The target is a response regulator transcription factor from the Terrabacteria group, possibly a single domain of it.

Target sequence: MRAPAEEQLSGREIEVLTLVAQGQSNKDIAKQLHISTATVKTHLIHIYGKLGVSDRTAAVTTALEKGILRLNKS

Starting nanobody, numbered sequentially along the chain: QVQLVQSGGGLVQAGGSLRLSCAASVRIIIFQIVGWYRQAPGKQRELVADIDVLGGTKYADSGKGRFTISRDNAKNTVYLQMNRLKPEDTAVYYCHADFYYGGSEDAWGQGTQVTVSS

Backbone model:
Amino acid sequence: MRAPAEEQLSGREIEVLTLVAQGQSNKDIAKQLHISTATVKTHLIHIYGKLGVSDRTAAVTTALEKGILRLNKS
Amino acid sequence: QVQLVQSGGGLVQAGGSLRLSCAASVRIIIFQIVGWYRQAPGKQRELVADIDVLGGTKYADSGKGRFTISRDNAKNTVYLQMNRLKPEDTAVYYCHADFYYGGSEDAWGQGTQVTVSS
Repeated sequence: MRAPAEEQLSGREIEVLTLVAQGQSNKDIAKQLHISTATVKTHLIHIYGKLGVSDRTAAVTTALEKGILRLNKS
Repeated sequence: QVQLVQSGGGLVQAGGSLRLSCAASVRIIIFQIVGWYRQAPGKQRELVADIDVLGGTKYADSGKGRFTISRDNAKNTVYLQMNRLKPEDTAVYYCHADFYYGGSEDAWGQGTQVTVSS
């Protein structure tokens, strides 16, 4: 299977991933974004695929390494 | 146009406390890095505190131990709790946030005056 070099996350996917990084549950993410938990799970599946990972921790770590999520500088 | 709406501030006696708030005005915005800066007359704007996506906090030496930045995820609001205020804390305080909204963007709040009297 051939895939593009790297597919960018959508704005909603970045929002979902940011809330994941903040430690929110799927239920809390759904409430905050005014969407269903099923929709949150769908976004996570797409995020994992785009980042080449299989879980929330790896997704956050990879996003930080790629500069998609940013930490403050000391 | 995304605006950051600040509240809190005002006049307080030395030793007192204030809490500043910062929230997006127009729709749900998910902050990545958000923080507070201050500017006293004749001085450059300086970082006071910020909080990153993982909850990591950074404080300027001038407020270390007295100021606390925090985030309320349910309200998508960031706070600066300022305790044991000193006259030298007198300044206009601005929040600043990085966020995603059709691309990477940032915004500044309108500013709020904090005045600490002796």

Everything below, structures and effects on binding alike, comes from a structural model: these are likely outcomes, not measured ones.

Problem: The starting design is the first incumbent. A mutant carries Ile30Ala/Gln32Pro, both in CDR1. How does binding change?

Solution: Ile30Ala/Gln32Pro is predicted to weaken binding greatly, so the incumbent stays. In the incumbent, Ile30 packs against the target's Glu15, Thr18, Leu19 and Leu33, while the Gln32 side chain hydrogen-bonds to the backbone of target Ile68 and Arg70 and rests on Leu69. The model cannot place the mutant with confidence. Alanine is smaller and proline lacks the polar amide, so either change could contribute; the pair does not say which matters more.

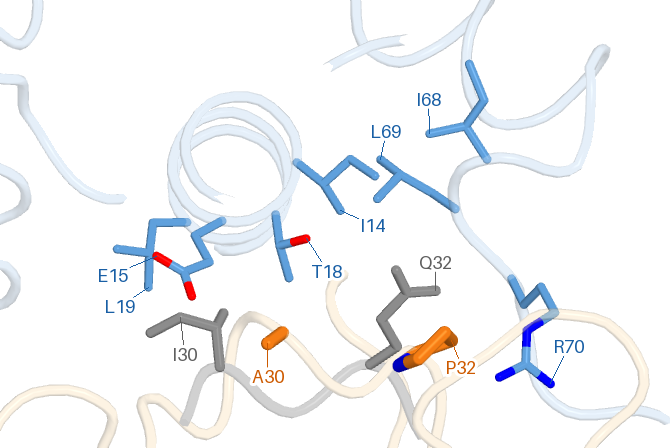
Ile30Ala/Gln32Pro, with old side chains in gray, new ones in orange and target residues, including Glu15, Leu19, Ile68 and Arg70, in blue. Each close-up shows one of several predicted models, with close polar atoms joined by dashes; a bond that most other predictions lack is treated as absent in the text.

Problem: The next mutant combines Phe31Gly in CDR1 with Asp50Tyr/Val53Gly in CDR2. Is this a better binder?

Solution: Phe31Gly/Asp50Tyr/Val53Gly brings a large predicted loss, and the incumbent is kept. Before the change, Phe31 makes a backbone hydrogen bond to target Gln22, Asp50 hydrogen-bonds to Asn72, and Val53 packs on Thr18 and Leu69. No reliable placement emerges for the mutant. Glycine has no side chain to replace valine's packing, which probably hurts, but the three mutations cannot be separated.

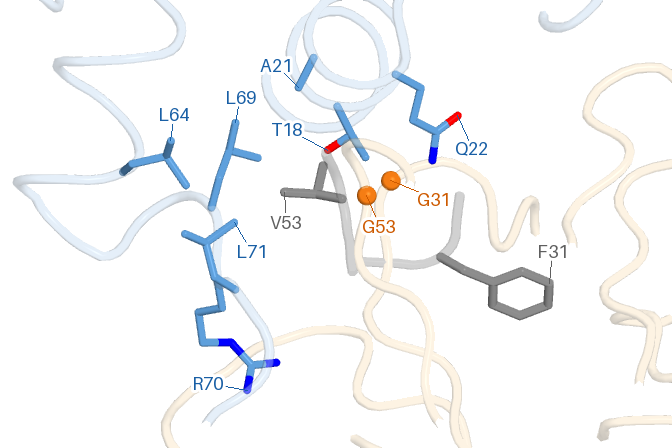
Phe31Gly/Val53Gly beside target residues Thr18, Gln22, Leu69 and Leu71.

Problem: Gln32Arg is now made alone in CDR1. What does it do?

Solution: Gln32Arg is predicted to impair binding severely, and the incumbent remains. Here the mutation stands alone, so the loss belongs to position 32. Gln32 reaches the backbone of target Ile68 and Arg70 and packs on Leu69; the arginine has no dependable modelled position. A likely reason is that a longer, positively charged side chain is a poor substitute for a neutral amide close to the target's own Arg70.

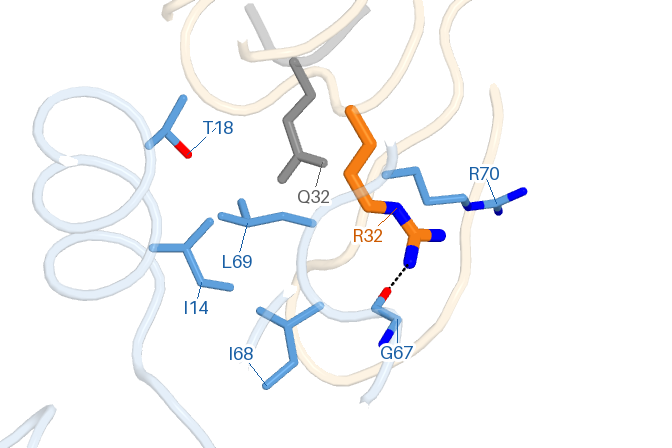
Gln32Arg beside target residues Ile68, Leu69 and Arg70.

Problem: Two CDR3 mutations come together, Ser104Arg/Glu105Lys. Which way does binding move?

Solution: Ser104Arg/Glu105Lys is predicted to improve binding, and this mutant becomes the incumbent. Ser104 has no steady target contact; Arg104 packs on target Arg70 despite their like charges. Position 105 makes no steady contact before or after. Elsewhere, the binder's Arg27 gains a salt bridge with target Glu15, while Ile30 loses its packing on Thr18 and Leu19. The contacts do not fully explain the gain, and neither mutation can claim it alone.

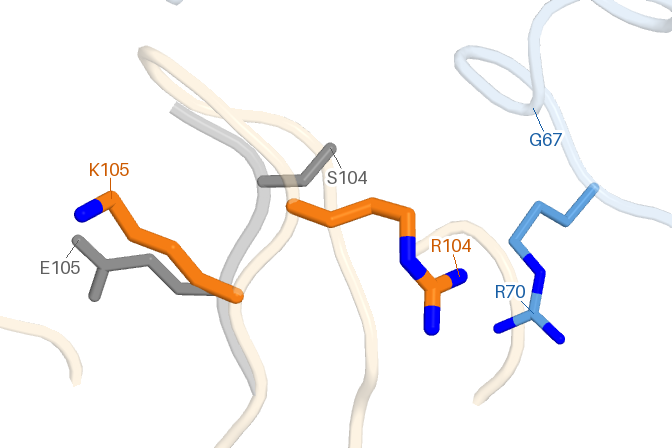
Ser104Arg/Glu105Lys beside target residues Gly67 and Arg70.

Problem: In CDR2, Val53Ile adds a single carbon to a greasy side chain. Does that matter?

Solution: Val53Ile gives a predicted gain and is carried forward in the new incumbent. Val53 packs on target Thr18; Ile53 packs on Thr18, Leu69 and Leu71, and the residue's backbone hydrogen bond to Gln22 is kept. A few contacts elsewhere disappear, including Gly102's backbone hydrogen bond to Gln8. The larger hydrophobic side chain probably covers more of the target's greasy surface.

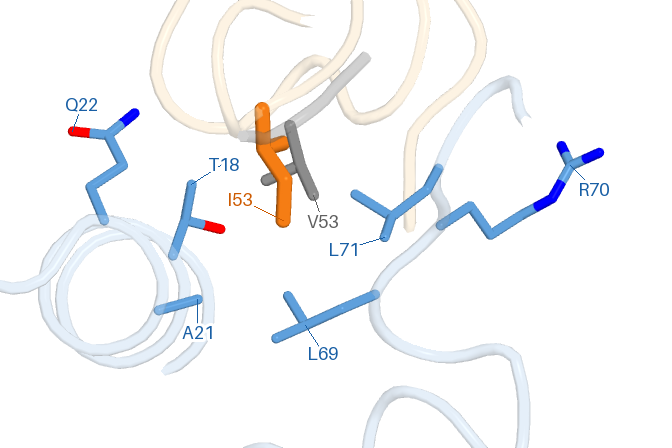
Val53Ile beside target residues Thr18, Leu69 and Leu71.

Problem: Asp52Tyr, also in CDR2, swaps a small acid for a large aromatic. What follows?

Solution: Asp52Tyr is predicted to weaken binding by a wide margin, leaving the incumbent in place. Asp52 packs on target Leu71 and Asn72, and its side chain hydrogen-bonds to the backbone of Asn72. The model finds no trustworthy position for the tyrosine. Its bulk, together with the lost acid, plausibly accounts for the damage.

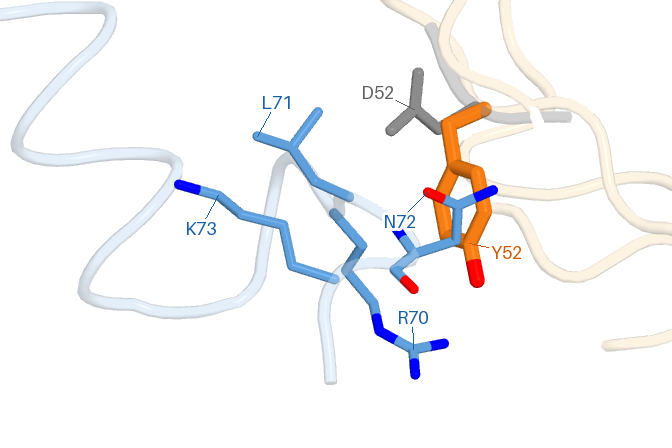
Asp52Tyr beside target residues Leu71, Asn72 and Lys73.

Problem: In CDR3, Tyr101Ser removes an aromatic ring. How much does binding depend on it?

Solution: Tyr101Ser is predicted to leave binding essentially unchanged, and the mutation is not adopted. Tyr101 packs on target Gly11, whereas Ser101 makes only slight contact with Leu9 and Gly11. The ring's packing there therefore seems to contribute little.

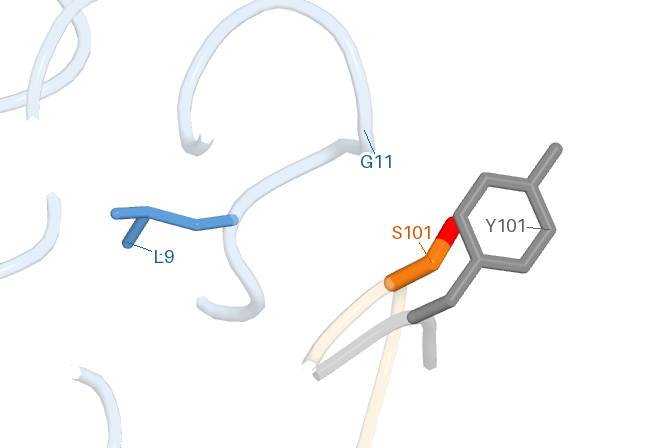
Tyr101Ser beside target residues Leu9 and Gly11.

Problem: Three mutations arrive at once: Ile29Leu/Phe31Leu in CDR1 and Gly56Ser in CDR2. Is the mutant stronger or weaker?

Solution: Ile29Leu/Phe31Leu/Gly56Ser is predicted to strengthen binding and becomes the incumbent. Ile29 packs on target Glu15, Thr18 and Leu19; Leu29 keeps Glu15 and Leu19 and adds a backbone hydrogen bond to Thr18. Position 31 has no steady contact either way. Ser56 keeps the backbone hydrogen bond to Asn72 and adds another from its side chain, something glycine cannot offer. That may help, though the credit is shared among the three.

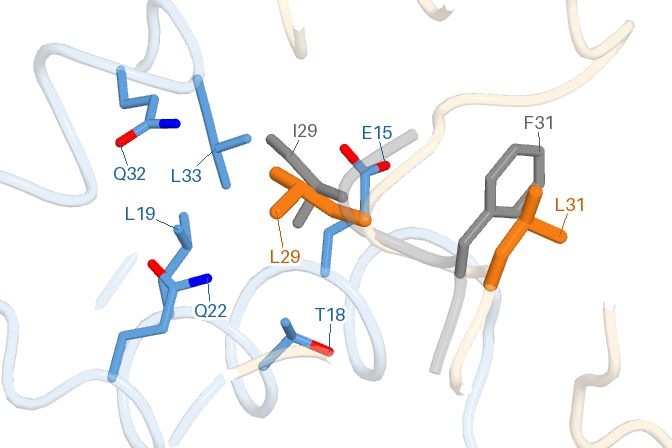
Ile29Leu/Phe31Leu beside target residues Glu15, Thr18, Leu19 and Gln22.

Problem: One mutant carries Ile33Asn in CDR1, Ser56Gly in CDR2 and Arg104Tyr in CDR3. What is the combined effect?

Solution: For Ile33Asn/Ser56Gly/Arg104Tyr the model expects a large loss, so the incumbent stands. Ile33 packs on target Arg70, Leu71 and Asn72; Asn33 keeps the last two and hydrogen-bonds to the backbone of Arg70. Gly56 loses both hydrogen bonds to Asn72, while Tyr104 still packs on Arg70. The binder also shifts, breaking the salt bridge between its Arg27 and target Glu15. Swapping a greasy side chain for a polar one may contribute, but no single culprit is isolated.

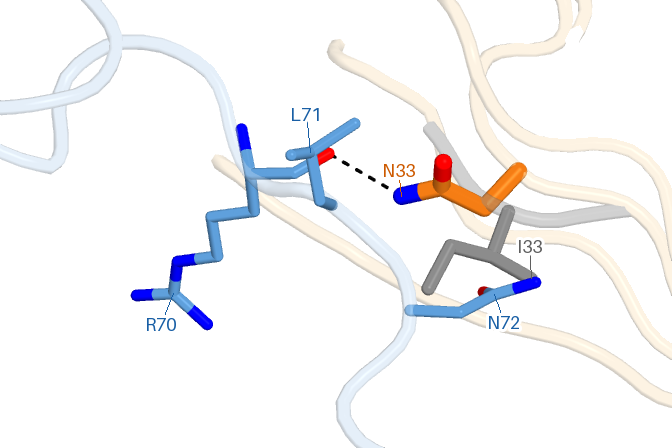
Ile33Asn beside target residues Arg70, Leu71 and Asn72.

Problem: Leu29Pro in CDR1 is joined by Asp50His/Ile51Leu in CDR2. Does the mutant hold on?

Solution: Leu29Pro/Asp50His/Ile51Leu is predicted to impair binding badly, and the incumbent is retained. Leu29 loses its packing on target Leu19 and its backbone hydrogen bond to Thr18, with Pro29 only grazing Gly11, Ile14 and Glu15. His50 gives up Asp50's hydrogen bond to Asn72, and position 51 contributes little before or after. The pose moves too. Losing contacts at both 29 and 50 fits the result without dividing the blame.

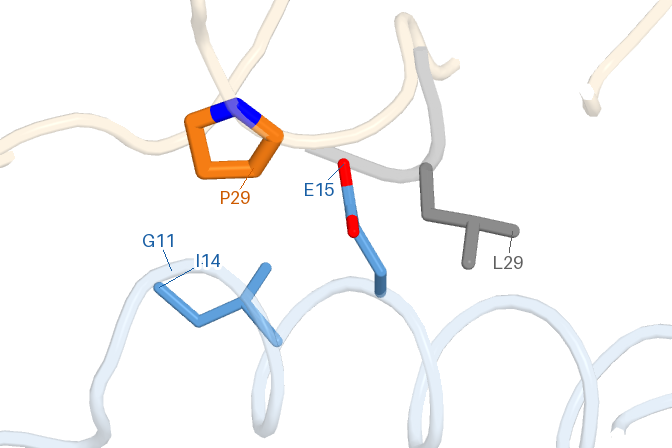
Leu29Pro beside target residues Gly11, Ile14 and Glu15.

Problem: Two CDR1 mutations, Leu29Trp/Gln32Leu, both introduce hydrophobic side chains. Is more grease better?

Solution: Leu29Trp/Gln32Leu carries a large predicted loss; the incumbent is unchanged. Leu29 packs on target Glu15 and Leu19, and the Gln32 side chain hydrogen-bonds to the backbone of Arg70 while packing on Leu69 and Arg70. The mutant's placement is uncertain. Leucine cannot make glutamine's polar contact, a probable part of the problem, though tryptophan's bulk may also count.

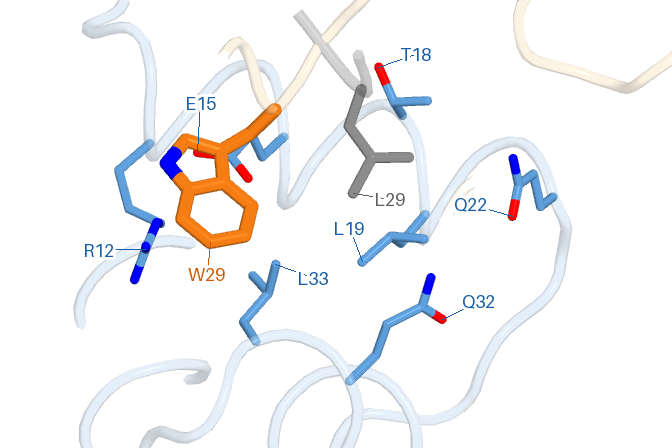
Leu29Trp beside target residues Glu15, Thr18 and Leu19.

Problem: Leu29Met/Ile33Leu in CDR1 and Leu54Met in CDR2 all exchange one hydrophobic residue for another. Are they interchangeable?

Solution: Leu29Met/Ile33Leu/Leu54Met is predicted to weaken binding greatly, so the incumbent survives. Met29 preserves the old contacts with target Glu15, Leu19 and Thr18, and Met54 keeps Gln22 and Leu71 while adding Ala21. Only position 33 loses ground: Leu33 keeps Asn72 but drops Arg70 and Leu71. That makes it the natural suspect, not a proven cause.

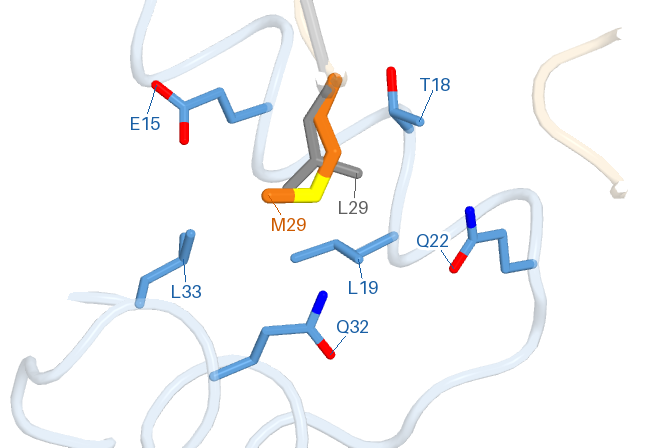
Leu29Met beside target residues Glu15, Thr18 and Leu19.

Problem: In CDR1, Ile30Gln/Gln32Tyr makes one position polar and the other aromatic. What is the effect?

Solution: Ile30Gln/Gln32Tyr is predicted to impair binding by a large margin, and the incumbent holds. Ile30 packs on target Gly11, and Gln32 hydrogen-bonds to the backbone of Arg70. The mutant has no dependable pose. Tyrosine's larger, aromatic side chain may not suit glutamine's place, but the effect of Ile30Gln is not separated from it.

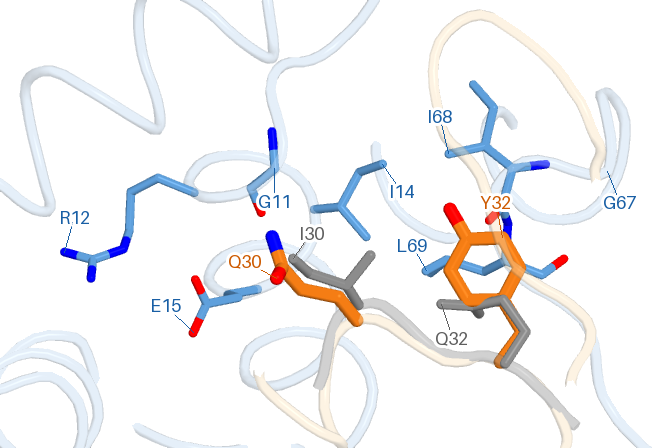
Ile30Gln/Gln32Tyr beside target residues Gly11, Ile14, Ile68 and Leu69.

Problem: Gly102Glu puts a charged side chain into CDR3. Does binding respond?

Solution: Gly102Glu leaves predicted binding about where it was, and the incumbent is not replaced. Gly102 makes a backbone hydrogen bond to target Gln8, while Glu102 merely brushes that residue. This hydrogen bond evidently carries little weight in the prediction.

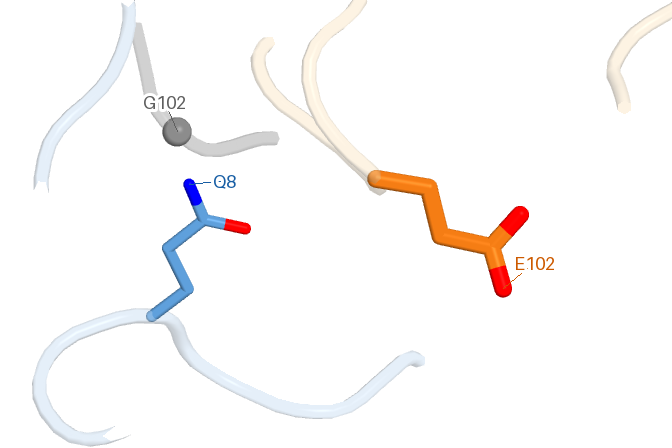
Gly102Glu beside target residue Gln8.

Problem: Asp52Gly strips the side chain from a CDR2 position. Can the interface spare it?

Solution: Asp52Gly causes a large predicted loss, and the incumbent is kept. Asp52's packing on target Leu71 and Asn72 and its hydrogen bond to the backbone of Asn72 shrink to a faint touch on Asn72. The binder's Ser56 also loses its side-chain hydrogen bond to Asn72. As the only mutation, this points to the acidic side chain itself being important.

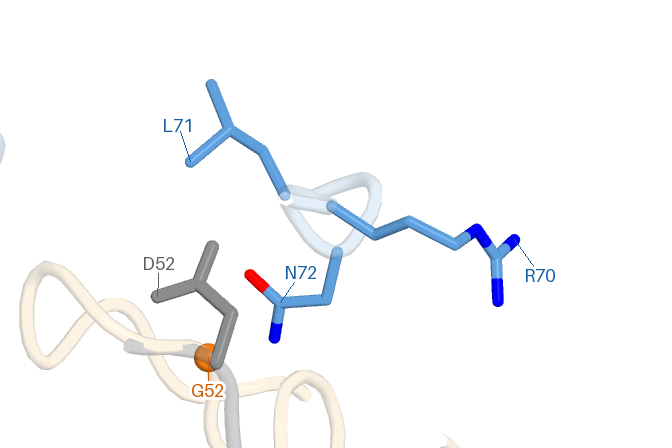
Asp52Gly beside target residues Arg70, Leu71 and Asn72.

Problem: Asp52Tyr returns, now in an incumbent that also carries Leu29, Leu31 and Ser56. Does the new background change the answer?

Solution: Asp52Tyr is again predicted to weaken binding heavily, and the incumbent remains. The same contacts with target Leu71 and Asn72 are at stake, and the tyrosine still cannot be placed confidently. The background offers no rescue, consistent with a large aromatic being unable to stand in for the small acid.

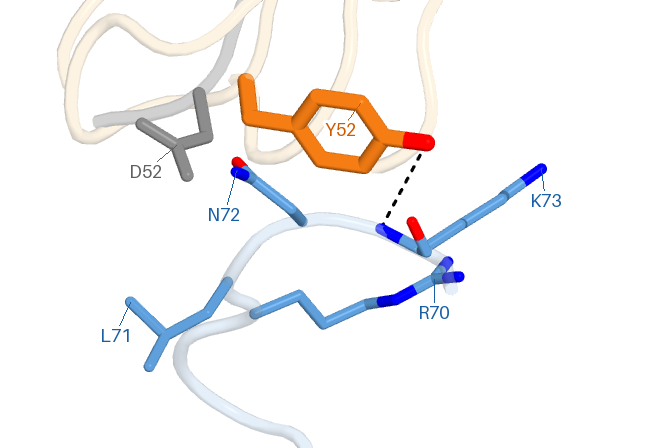
Asp52Tyr in the later background, beside target residues Leu71, Asn72 and Lys73.

Problem: Ile53Val/Ser56Gly in CDR2 restores two starting residues, while Arg104Pro alters CDR3. Where does binding go?

Solution: Ile53Val/Ser56Gly/Arg104Pro gives a plain predicted loss, smaller than many above, and the incumbent stays. Val53 loses packing on target Leu69 and Leu71, Gly56 loses the side-chain hydrogen bond to Asn72, and Pro104 no longer packs on Arg70. Smaller side chains at 53 and 56 probably cost contact, but the shares are unknown.

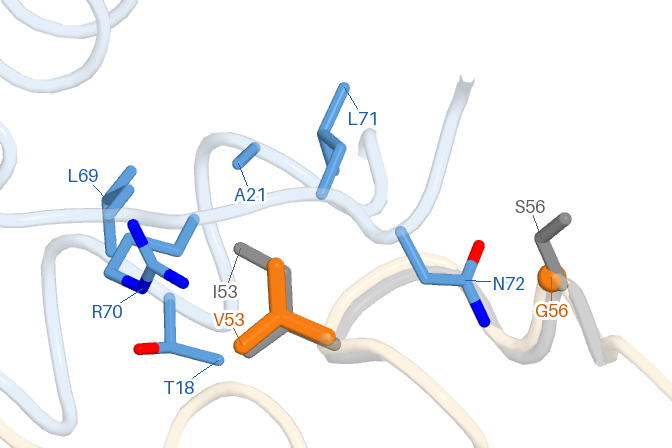
Ile53Val/Ser56Gly beside target residues Thr18, Leu69, Leu71 and Asn72.

Problem: Asp52Leu in CDR2 is paired with Gly102Arg in CDR3. Can a hydrophobic residue serve at 52?

Solution: Asp52Leu/Gly102Arg is predicted to impair binding severely, and the incumbent is unchanged. Leu52 still packs on target Asn72 but loses Leu71 and the hydrogen bond, while Arg102 drops the contact with Gln8. The pose shifts, and a new salt bridge between the binder's Asp50 and target Lys73 does not compensate. Leucine's lack of charge and polarity is a likely factor, although Arg102 may add to the harm.

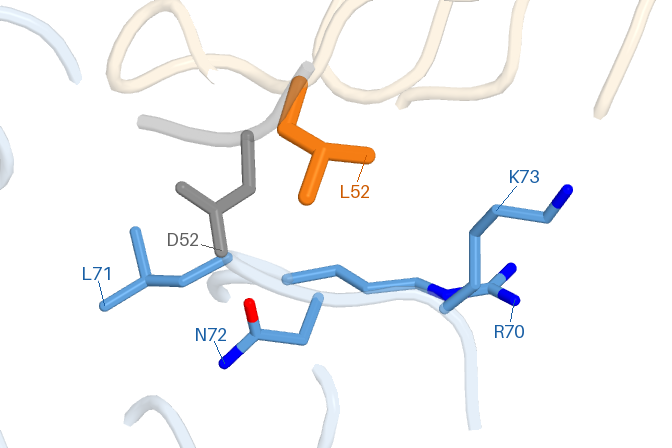
Asp52Leu beside target residues Leu71, Asn72 and Lys73.

Problem: Leu29Lys in CDR1 comes with Asp52Ser in CDR2. Does the mutant keep its grip?

Solution: Leu29Lys/Asp52Ser is predicted to weaken binding greatly, so the incumbent prevails. At stake are Leu29's packing on target Glu15 and Leu19 and Asp52's contacts with Leu71 and Asn72. The mutant has no reliable pose. Serine is polar but lacks aspartate's charge, which may matter; lysine's part stays unresolved.

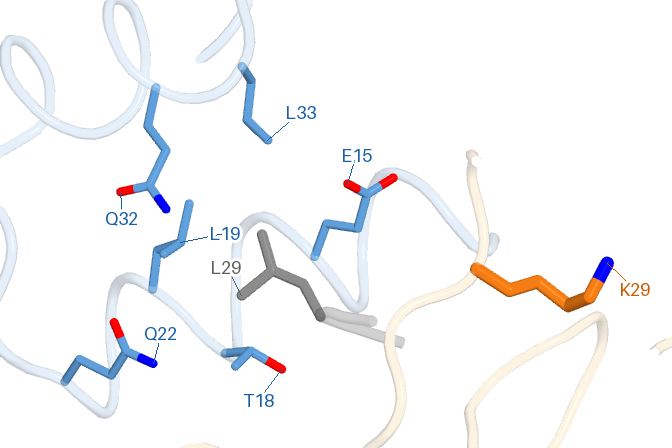
Leu29Lys beside target residues Glu15, Thr18 and Leu19.

The last incumbent is the overall best, with a large predicted gain over the start. It carries Ile29Leu, Phe31Leu, Val53Ile, Gly56Ser, Ser104Arg and Glu105Lys.

Final nanobody: QVQLVQSGGGLVQAGGSLRLSCAASVRILILQIVGWYRQAPGKQRELVADIDILGSTKYADSGKGRFTISRDNAKNTVYLQMNRLKPEDTAVYYCHADFYYGGRKDAWGQGTQVTVSS

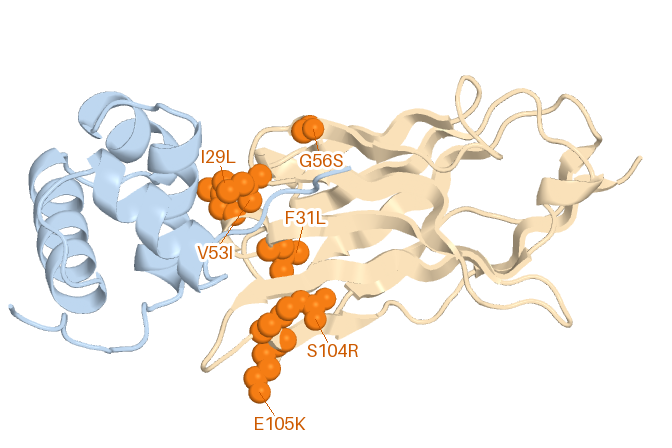
The whole final complex, with the target in pale blue, the binder in pale orange and side chains that differ from the start as orange spheres.

The predictions favor a binder that meets the target's Ile68 to Asn72 stretch with both polar and greasy side chains. Two positions look most demanding. Position 32 wants glutamine's neutral amide: arginine alone fails, and proline, leucine and tyrosine fail in company. Position 52 wants aspartate: glycine and tyrosine fail alone, and leucine and serine fail alongside other mutations.

Position 53 favors isoleucine over valine, a gain seen in isolation, for packing on Thr18, Leu69 and Leu71. Hydrophobic residues also look suitable at 29, 30 and 33, with isoleucine preferred at 33, but every loss there comes from combined mutations. Ser56 and Arg104 belong to improved designs, yet their separate value is unproven. Asp98, never varied, pairs its negative charge with target Arg70 and is sensibly kept.

Positions 101 and 102 look more forgiving, since Tyr101Ser and Gly102Glu change little. What to avoid is bulk or lost acidity at 52, charge or grease at 32, and trimming at 53.